Client: The target is DNA polymerase III subunit delta from Peptoniphilaceae: MEQKRRQIEQQYIAPEMRALNYDVASEDVGEILAKANTLPFMSEKRMVVVKDAGLLSGDEKLDVFLKEVFSIPDSTILLLMETDTAIKKNQKLYTRFQKMGRVMEMERLSGRALRSYLASYLGKINRRIKPDVLEHFIRLSGYGDRRYEGDLESLLTTLDQIASISGDEVTVEAVDTFLDPFQTETIFDLLDAIAKKRARDVIRLLKEFDAKEEPAPRILYMIGRQTRNLLFYKTMKKTHSMDGDIFKFMGVKPYEGKKIAAQSGLYNEKTLEHHYELLLEAELAMKSTGASDREVLETLVLQMIGEQ

The starting minibinder is: MKRKMRKTILELKKIFLRVINKVEKRYRRKLKENGDKRLGKPIEFLMRRKKRLMRQFRKLLKKI

Computed backbone of the complex, before any changes:
């Protein structure tokens, strides 16, 4: 999408006159129309870019905008960029632009194009991936699923996280560490049980990991990752009102993000910081003492219950 | 948006470093008081964790 915007800009707006003939407008319809009705200065065209304004999904904003938008000067290039999947193709605005041939639908990358792009991306950060591992990543990510609510940038953030624990080649094991649904769901349940001080449920959930033969150090890592995610969300929420932006930055799928958001309400920031301290102490104990890894893990989770 | 995000990321960095520094200080005190040579490896691990954390946050700040 940004690539196409840049092509249009370069075609119509001289770089030396960009400051006078290129604008980015906010979500305010009045601002958009005011900028769109401004004539170019020493140029044949003026460009106004509007990103994610919600005009294509809101009825009240739509009526005001429809009244004025088709009377803007021919010298104005008005570009409405929407990445929200809530666009209703039967709306008056969308239908009118479509009849005029003014709709460009940028579909998500898929198939071979997606695989080539992701492989090239990994190559730029000095990583390789076998085709079958890449397909495994795409499948577990849910990117091709109609219910996937993220975008390509979110997918790349997830891939960056997987690459950070990989050597020169991204493996199935690295992908599974971040995307295996069993590990994700059981960790959420564990942190819920801890927050609610349900020691019996905590013990049961630890036994579920034993049945899957998960090593205690790996369980510790997963608890630590979840605690860090909760801290990230709570801290970012203090200054941001849009959960979608937070989830995109964190590189979590919207489903996982919604669960993190809900679980964050069970913990305050000081508790999460203290739990991170306990996690660090447990990790050191596993590396330096004769105590069993399982015993260290059980002590940790009981401490997390008691020290809230 | 970018300035608020940067401030938030720096706050997160402070939180994690505060915890690592607190644990490191505790282990260095134990080493001084008890002379337990086994505490040298945990201190080295904490220093490596601190360096890794600094690198990770530098990368995050470059993203914004």
């Amino acid at each position: 999408m940004e690539q196409k915007r840049r092509q249009i800009e370069q075609q119509y707006i001289a770089p030396e006159m960009r400051a006078l003939n290129y604008d980015v407008a906010s979500e305010d319809v009045g601002e958009i129309l005011a900028k769109a009705n401004t004539l170019p200065f020493m140029s044949e065209k003026r460009m106004v870019v509007v990103k994610d304004a919600g005009l294509l999904s809101g009825d009240e904003k739509l009526d005001v905008f429809l009244k004025e938008v088709f009377s803007i000067p021919d010298s104005t290039i008005l570009l409405l960029m929407e990445t929200d999947t809530a666009i209703k193709k039967n709306q008056k605005l969308y239908t009118r632009f479509q009849k005029m041939g003014r709709v460009m639908e940028m579909e998500r990358l898929s198939g071979r194009a997606l695989r080539s792009y992701l492989a090239s991306y990994l190559g730029k950060i000095n990583r390789r991936i076998k085709p079958d591992v890449l397909e495994h990543f795409i499948r577990l990510s849910g990117y091709g699923d109609r219910r996937y609510e993220g975008d390509l940038e979110s997918l790349l953030t997830t891939l960056d996280q997987i690459a950070s624990i990989s050597g020169d080649e991204v493996t199935v094991e690295a992908v599974d560490t971040f995307l295996d649904p069993f590990q994700t769901e059981t960790i959420f349940d564990l942190l819920d049980a801890i927050a609610k001080k349900r020691a019996r449920d905590v013990i049961r959930l630890l036994k579920e990991f034993d049945a899957k033969e998960e090593p205690a150090p790996r369980i510790l890592y997963m608890i630590g990752r979840q605690t860090r995610n909760l801290l990230f969300y709570k801290t970012m929420k203090k200054t941001h009102s849009m959960d979608g932006d937070i989830f995109k930055f964190m590189g979590v799928k919207p489903y996982e993000g919604k669960k993190i958001a809900a679980q964050s309400g069970l913990y305050n920031e000081k508790t999460l910081e203290h739990h991170y301290e306990l996690l660090l102490e447990a990790e050191l104990a596993m590396k330096s003492t004769g105590a069993s890894d399982r015993e260290v893990l059980e002590t940790l989770v009981l401490q997390m219950i008691g020290e809230q | 948006m970018k300035r608020k995000m940067r401030k938030t990321i720096l706050e997160l960095k402070k939180i994690f470093l505060r915890v690592i520094n607190k644990v490191e200080k505790r282990y260095r005190r134990k080493l001084k008081e008890n002379g337990d040579k086994r505490l040298g490896k945990p201190i080295e691990f904490l220093m490596r964790r601190k360096k890794r954390l600094m690198r990770q946050f530098r990368k995050l700040l470059k993203k914004i």

Consultant: All structures and outcomes here come from computational prediction rather than measurement.

Client: Does the first trial, Glu11Arg, Leu12Phe, Phe45His and Leu46Phe, compromise recognition of the target?

Consultant: Yes, predicted recognition is severely compromised. On the binder's first helix, Arg11 replaces a salt bridge to target Lys238 with a likely repulsion. Phe12 and Phe46 keep the leucines' partners, and His45 hydrogen-bonds to target Glu283. The charge reversal is a suspect, but is not tested alone.

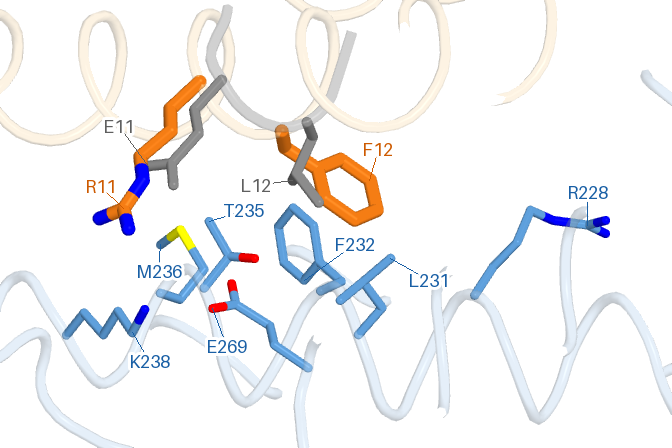
Leu12Phe and Glu11Arg near target Leu231, Phe232 and Lys238, with old side chains gray, new ones orange and target residues blue. In every panel, a dashed line is a polar contact in that particular model; the description keeps to bonds found in a majority of the models.

Client: Are Lys4Asn, Met5Leu and Val19Phe an improvement or a regression?

Consultant: A large predicted regression. No reliable pose emerges, so the new contacts are unknown. Val19 sits against target Glu273, Tyr276 and Glu277, where a ring may not fit.

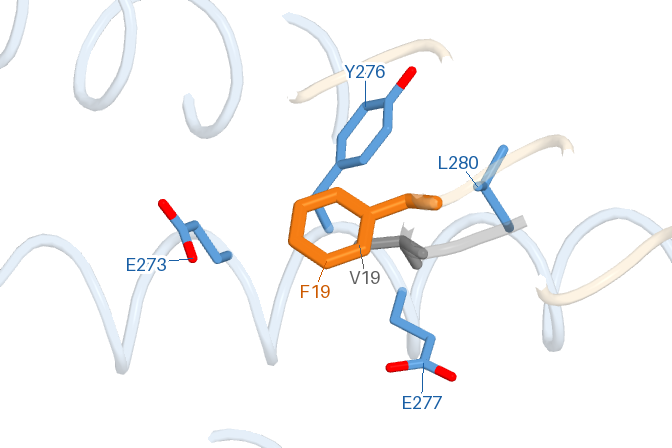
Val19Phe beside target Glu273, Tyr276 and Glu277.

Client: Weaker or stronger: the binder with Leu12Tyr, Lys30Tyr and Phe45His?

Consultant: Weaker, as modelled. Tyr12 keeps leucine's contacts with target Leu231, Phe232 and Thr235 and adds a hydrogen bond to the backbone of target Arg228. However, binder Glu11 loses its salt bridge, and His45 puts a more polar ring against target Leu284, either of which might cost. Position 30 stays off the interface.

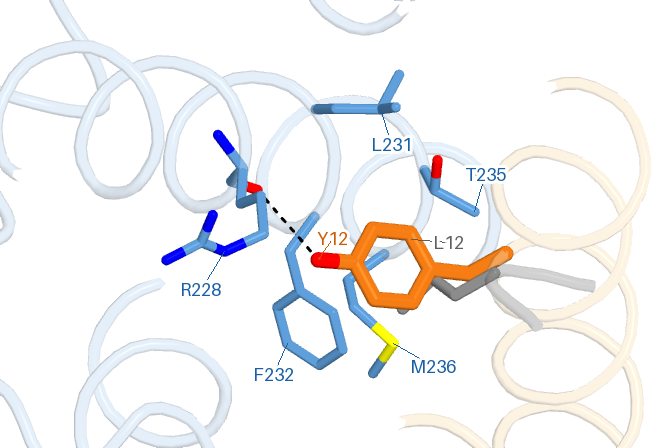
Leu12Tyr among target Arg228, Leu231, Phe232 and Thr235.

Client: Do Glu11Ser, Phe16Leu and Leu60Trp compromise recognition?

Consultant: Yes, the prediction says so. Ser11 gives up the salt bridge. Phe16 spans target Arg228, Leu231, Phe232 and Tyr276, whereas leucine reaches only Tyr276. On the second helix, Trp60 loses leucine's hold on target Phe232 and Phe249, so less hydrophobic surface seems to be covered.

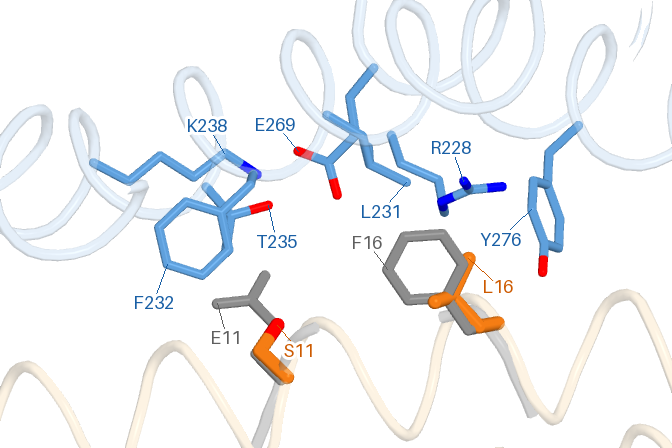
Phe16Leu and Glu11Ser near target Leu231, Lys238 and Tyr276.

Client: Improvement or regression with Met5Arg, Thr8Ile, Leu12Val and Val19Tyr?

Consultant: A steep computed regression, again without a trustworthy pose. Arg5 brings charge to a position facing target Met236 and Phe249, and Val12 shortens a well-packed side chain. Both trials that lose the pose alter Met5 and put a ring at 19, so the cause stays open.

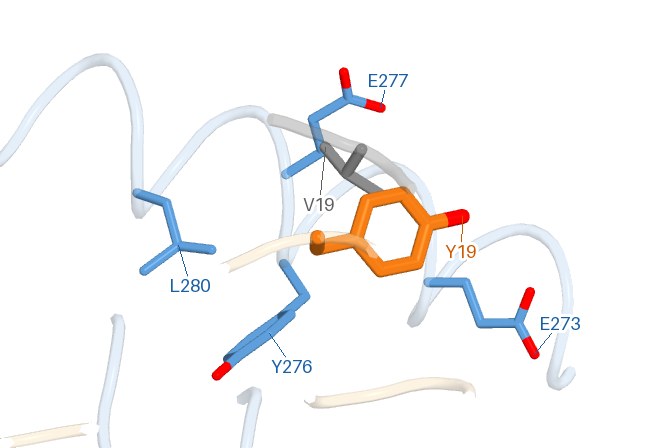
Val19Tyr beside target Glu273, Tyr276 and Glu277.

Client: Weaker or stronger with Ile15Phe, Phe16Tyr, Tyr27Ile and Leu46Ala?

Consultant: Much weaker, by prediction. Phe15 reaches more of the target, but Tyr16 loses target Phe232, and Ile27 cannot make tyrosine's hydrogen bond to target Glu281. Ala46 largely abandons target Leu280 and Leu284, probably leaving a hydrophobic gap.

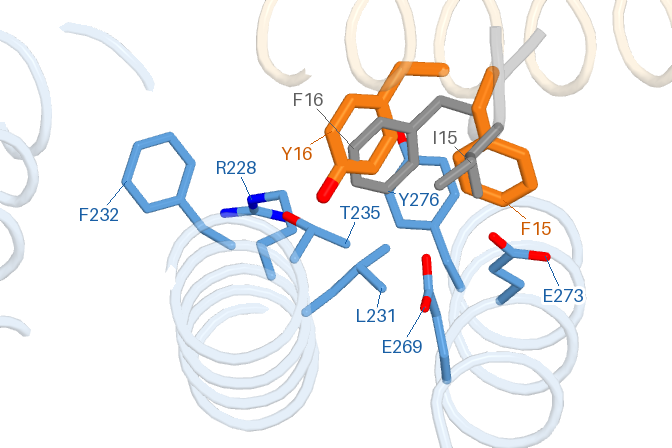
Phe16Tyr and Ile15Phe near target Leu231, Phe232 and Tyr276.

Client: Is recognition compromised by Met5Leu, Glu11Gln and Leu60Val?

Consultant: Yes, it is expected to suffer. Gln11 still touches target Thr235 but lacks the charge for a salt bridge. Leu5 loses target His240 and Phe249, and the shorter Val60 loses target Phe232, which suggests a looser grip on this aromatic patch.

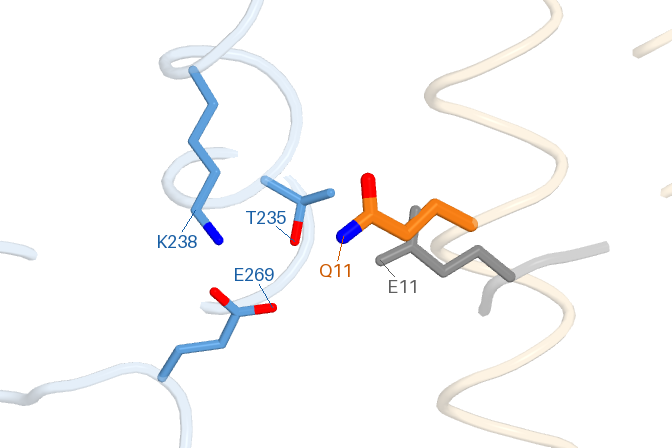
Glu11Gln near target Thr235, Lys238 and Glu269.

Client: For binding, are Met1Gln, Lys22Ser, Leu46Ile and Phe57His an improvement or a regression?

Consultant: A major predicted regression. Ser22 cannot replace lysine's salt bridge to target Glu277. Ile46, branching closer to the backbone, keeps target Leu284 but misses Leu280, and His57 loses target Phe232. Position 1 has little contact to lose.

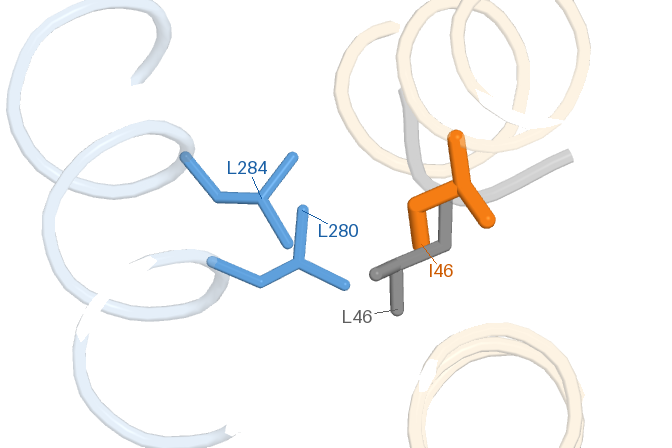
Leu46Ile beside target Leu280 and Leu284.

Client: Weaker or stronger with Leu12Tyr, Phe16Leu, Tyr27Gln and Lys63Met?

Consultant: Neither; it is modelled on par, so the starting design remains the baseline. Tyr12 again bonds to the target's Arg228 backbone, while Leu16 withdraws to target Tyr276. Each appeared separately in a weaker variant, so perhaps the larger residue complements the smaller one a helical turn away. Gln27 loses the bond to target Glu281, while Met63 gains contact with target Lys248 and Phe249.

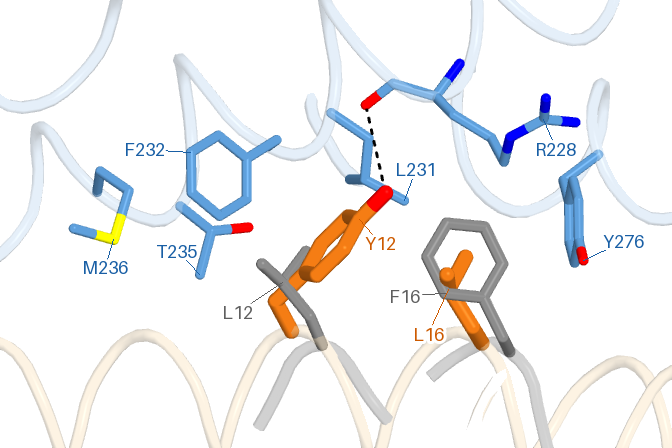
Leu12Tyr and Phe16Leu near target Arg228, Phe232 and Tyr276.

Client: Do Met5Glu, Ile15Val and Phe16Val compromise recognition?

Consultant: Yes, badly, according to the prediction. Glu5 places a negative charge near target Asp245 and loses Met236. Val15 keeps target Glu273, but Val16 retains only target Tyr276, this time without a tyrosine at 12 to compensate. Repulsion and lost packing may both contribute.

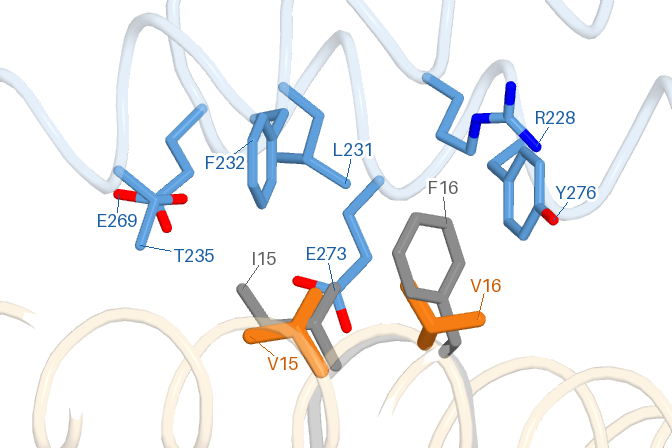
Phe16Val and Ile15Val near target Leu231, Glu273 and Tyr276.

Client: Improvement or regression with Met5Ile, Pro42Asn and Ile64Val?

Consultant: A predicted improvement, and this becomes the baseline. Ile5 and the terminal Val64 both keep target Phe249, though Ile5 touches less than methionine does. Asn42 settles against target Leu284, which proline only grazes. Removing proline might suit the second helix, but the contacts do not clearly explain the gain.

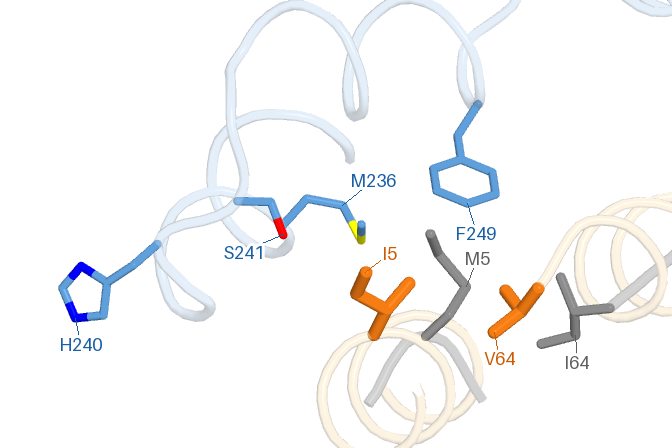
Met5Ile and Ile64Val near target Met236 and Phe249.

Client: Weaker or stronger when that baseline takes Thr8Ala, Leu12Tyr, Phe16Leu and Arg48Ala?

Consultant: Stronger, as computed, and all four carry forward. Tyr12 adds its bond to the target's Arg228 backbone, Leu16 keeps Tyr276, and binder Ile15 now reaches target Leu231. Ala8 still fits against target Thr235 and Met236, while position 48 has no lasting contact. This supports pairing Tyr12 with Leu16, although the helix-friendly alanines could also help.

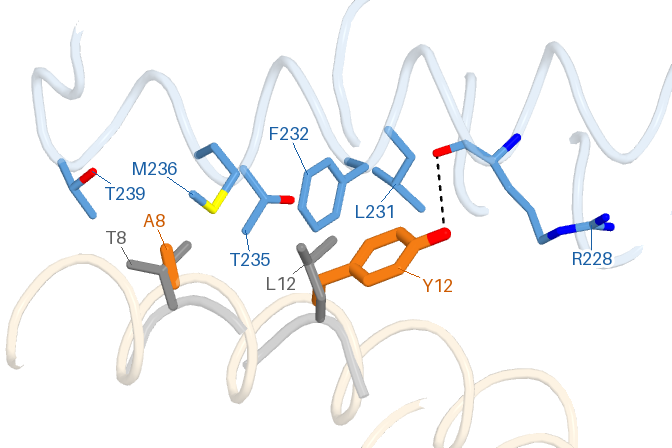
Leu12Tyr and Thr8Ala near target Arg228, Thr235 and Met236.

Client: Do Ile5Pro, Ile15Phe, Leu46Ile and Gln56Glu compromise recognition?

Consultant: Yes, predicted recognition falls below the baseline. Pro5 loses target Phe249 and may disturb the helix, while Ile46 again misses target Leu280. Phe15 gains no new partners, Glu56 stays clear of the target, and binder Tyr12 loses its hydrogen bond.

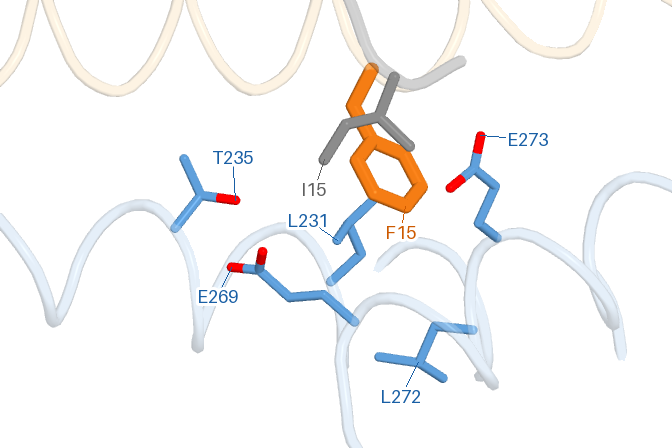
Ile15Phe near target Leu231, Glu269 and Glu273.

Client: Are Arg26Met, Asn42Phe and Phe45Met an improvement or a regression?

Consultant: A regression, as modelled. Met26 forfeits arginine's salt bridges to target Glu277 and Glu281, and Met45 loses target Glu283. Phe42 adds contact with target Ser288, apparently too little to compensate.

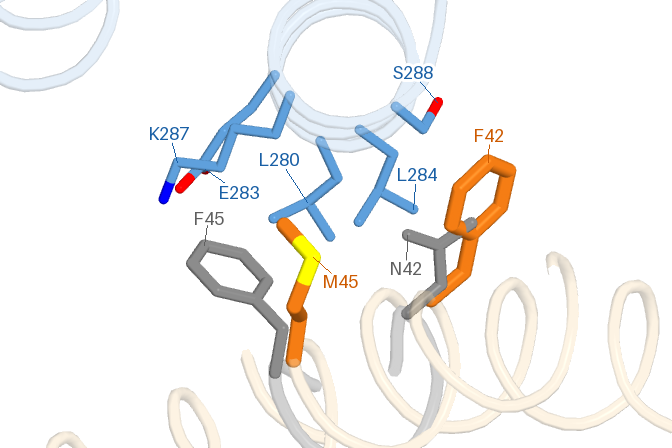
Phe45Met and Asn42Phe near target Glu283, Leu284 and Ser288.

Client: Weaker or stronger with Ile15Tyr, Arg18Lys, Leu46Phe and Lys59Asp?

Consultant: Far weaker, by prediction. Tyr15 only brushes the surface where isoleucine sits snugly. Lys18 keeps the charge but loses the salt bridge to target Glu273, so arginine's reach may matter. Phe46 misses target Leu280, and Asp59 loses a faint contact with target Asp160.

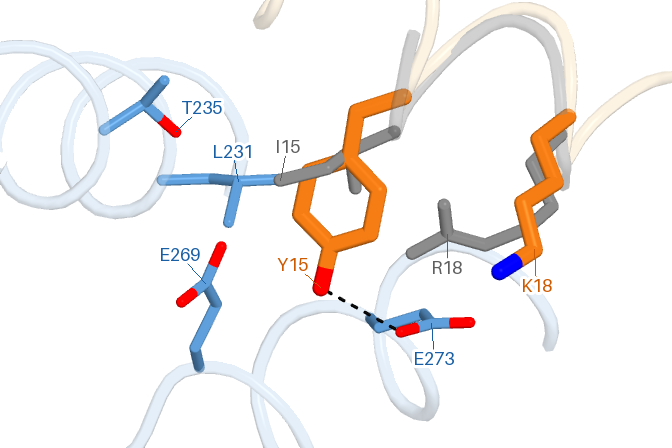
Ile15Tyr and Arg18Lys near target Leu231 and Glu273.

Client: Do Ala8Asp, Ile9Thr, Lys22Arg and Asn42Gln compromise recognition?

Consultant: Yes, it is predicted to weaken despite new polar contacts. Asp8 hydrogen-bonds to target Thr239 and Ser241, Arg22 adds a salt bridge to target Glu273, and Gln42 bonds to the target's Leu284 backbone. Thr9 keeps target Phe232. But the pose shifts and binder Tyr12 and Tyr27 lose their hydrogen bonds, which may outweigh the gains.

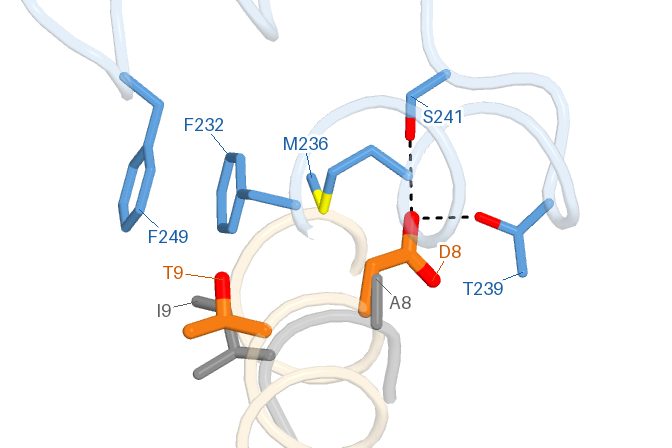
Ala8Asp and Ile9Thr near target Phe232, Thr239 and Ser241, with the old binder laid onto the new pose.

Client: Which design is best overall?

Consultant: The one carrying Met5Ile, Thr8Ala, Leu12Tyr, Phe16Leu, Pro42Asn, Arg48Ala and Ile64Val, which has a confidently modelled interface and is predicted to bind better than the start: MKRKIRKAILEYKKILLRVINKVEKRYRRKLKENGDKRLGKNIEFLMARKKRLMRQFRKLLKKV

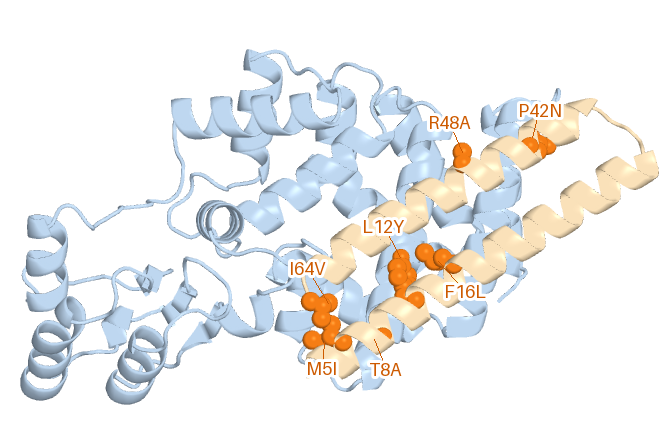
The final complex, with the target pale blue, the binder pale orange and side chains that differ from the start as orange spheres.

Client: What does this target want from a binder?

Consultant: The predictions favor hydrophobic coverage flanked by matching charges, though mutations always come in groups, so individual preferences are inferences. Binder Ile5, Leu60 and Val64 cover target Phe249, and small Ala8 fits against target Met236. Tyr12 covers target Leu231 and Phe232 and bonds to the Arg228 backbone, faring best with Leu16 beside it. Binder Phe45 and Leu46 cover the patch around target Leu280 and Leu284.

Along the target's acidic stretch, Glu273, Glu277, Glu281 and Glu283, the predictions favor positive side chains, namely binder Arg18, Lys22, Arg26 and Arg49, with Tyr27 supplying a hydrogen bond. They disfavor variants with rings at binder positions 15 or 19, charge or proline at 5, or replacements for Glu11 or Leu46, and extra polar bonds that come at the price of a shifted pose.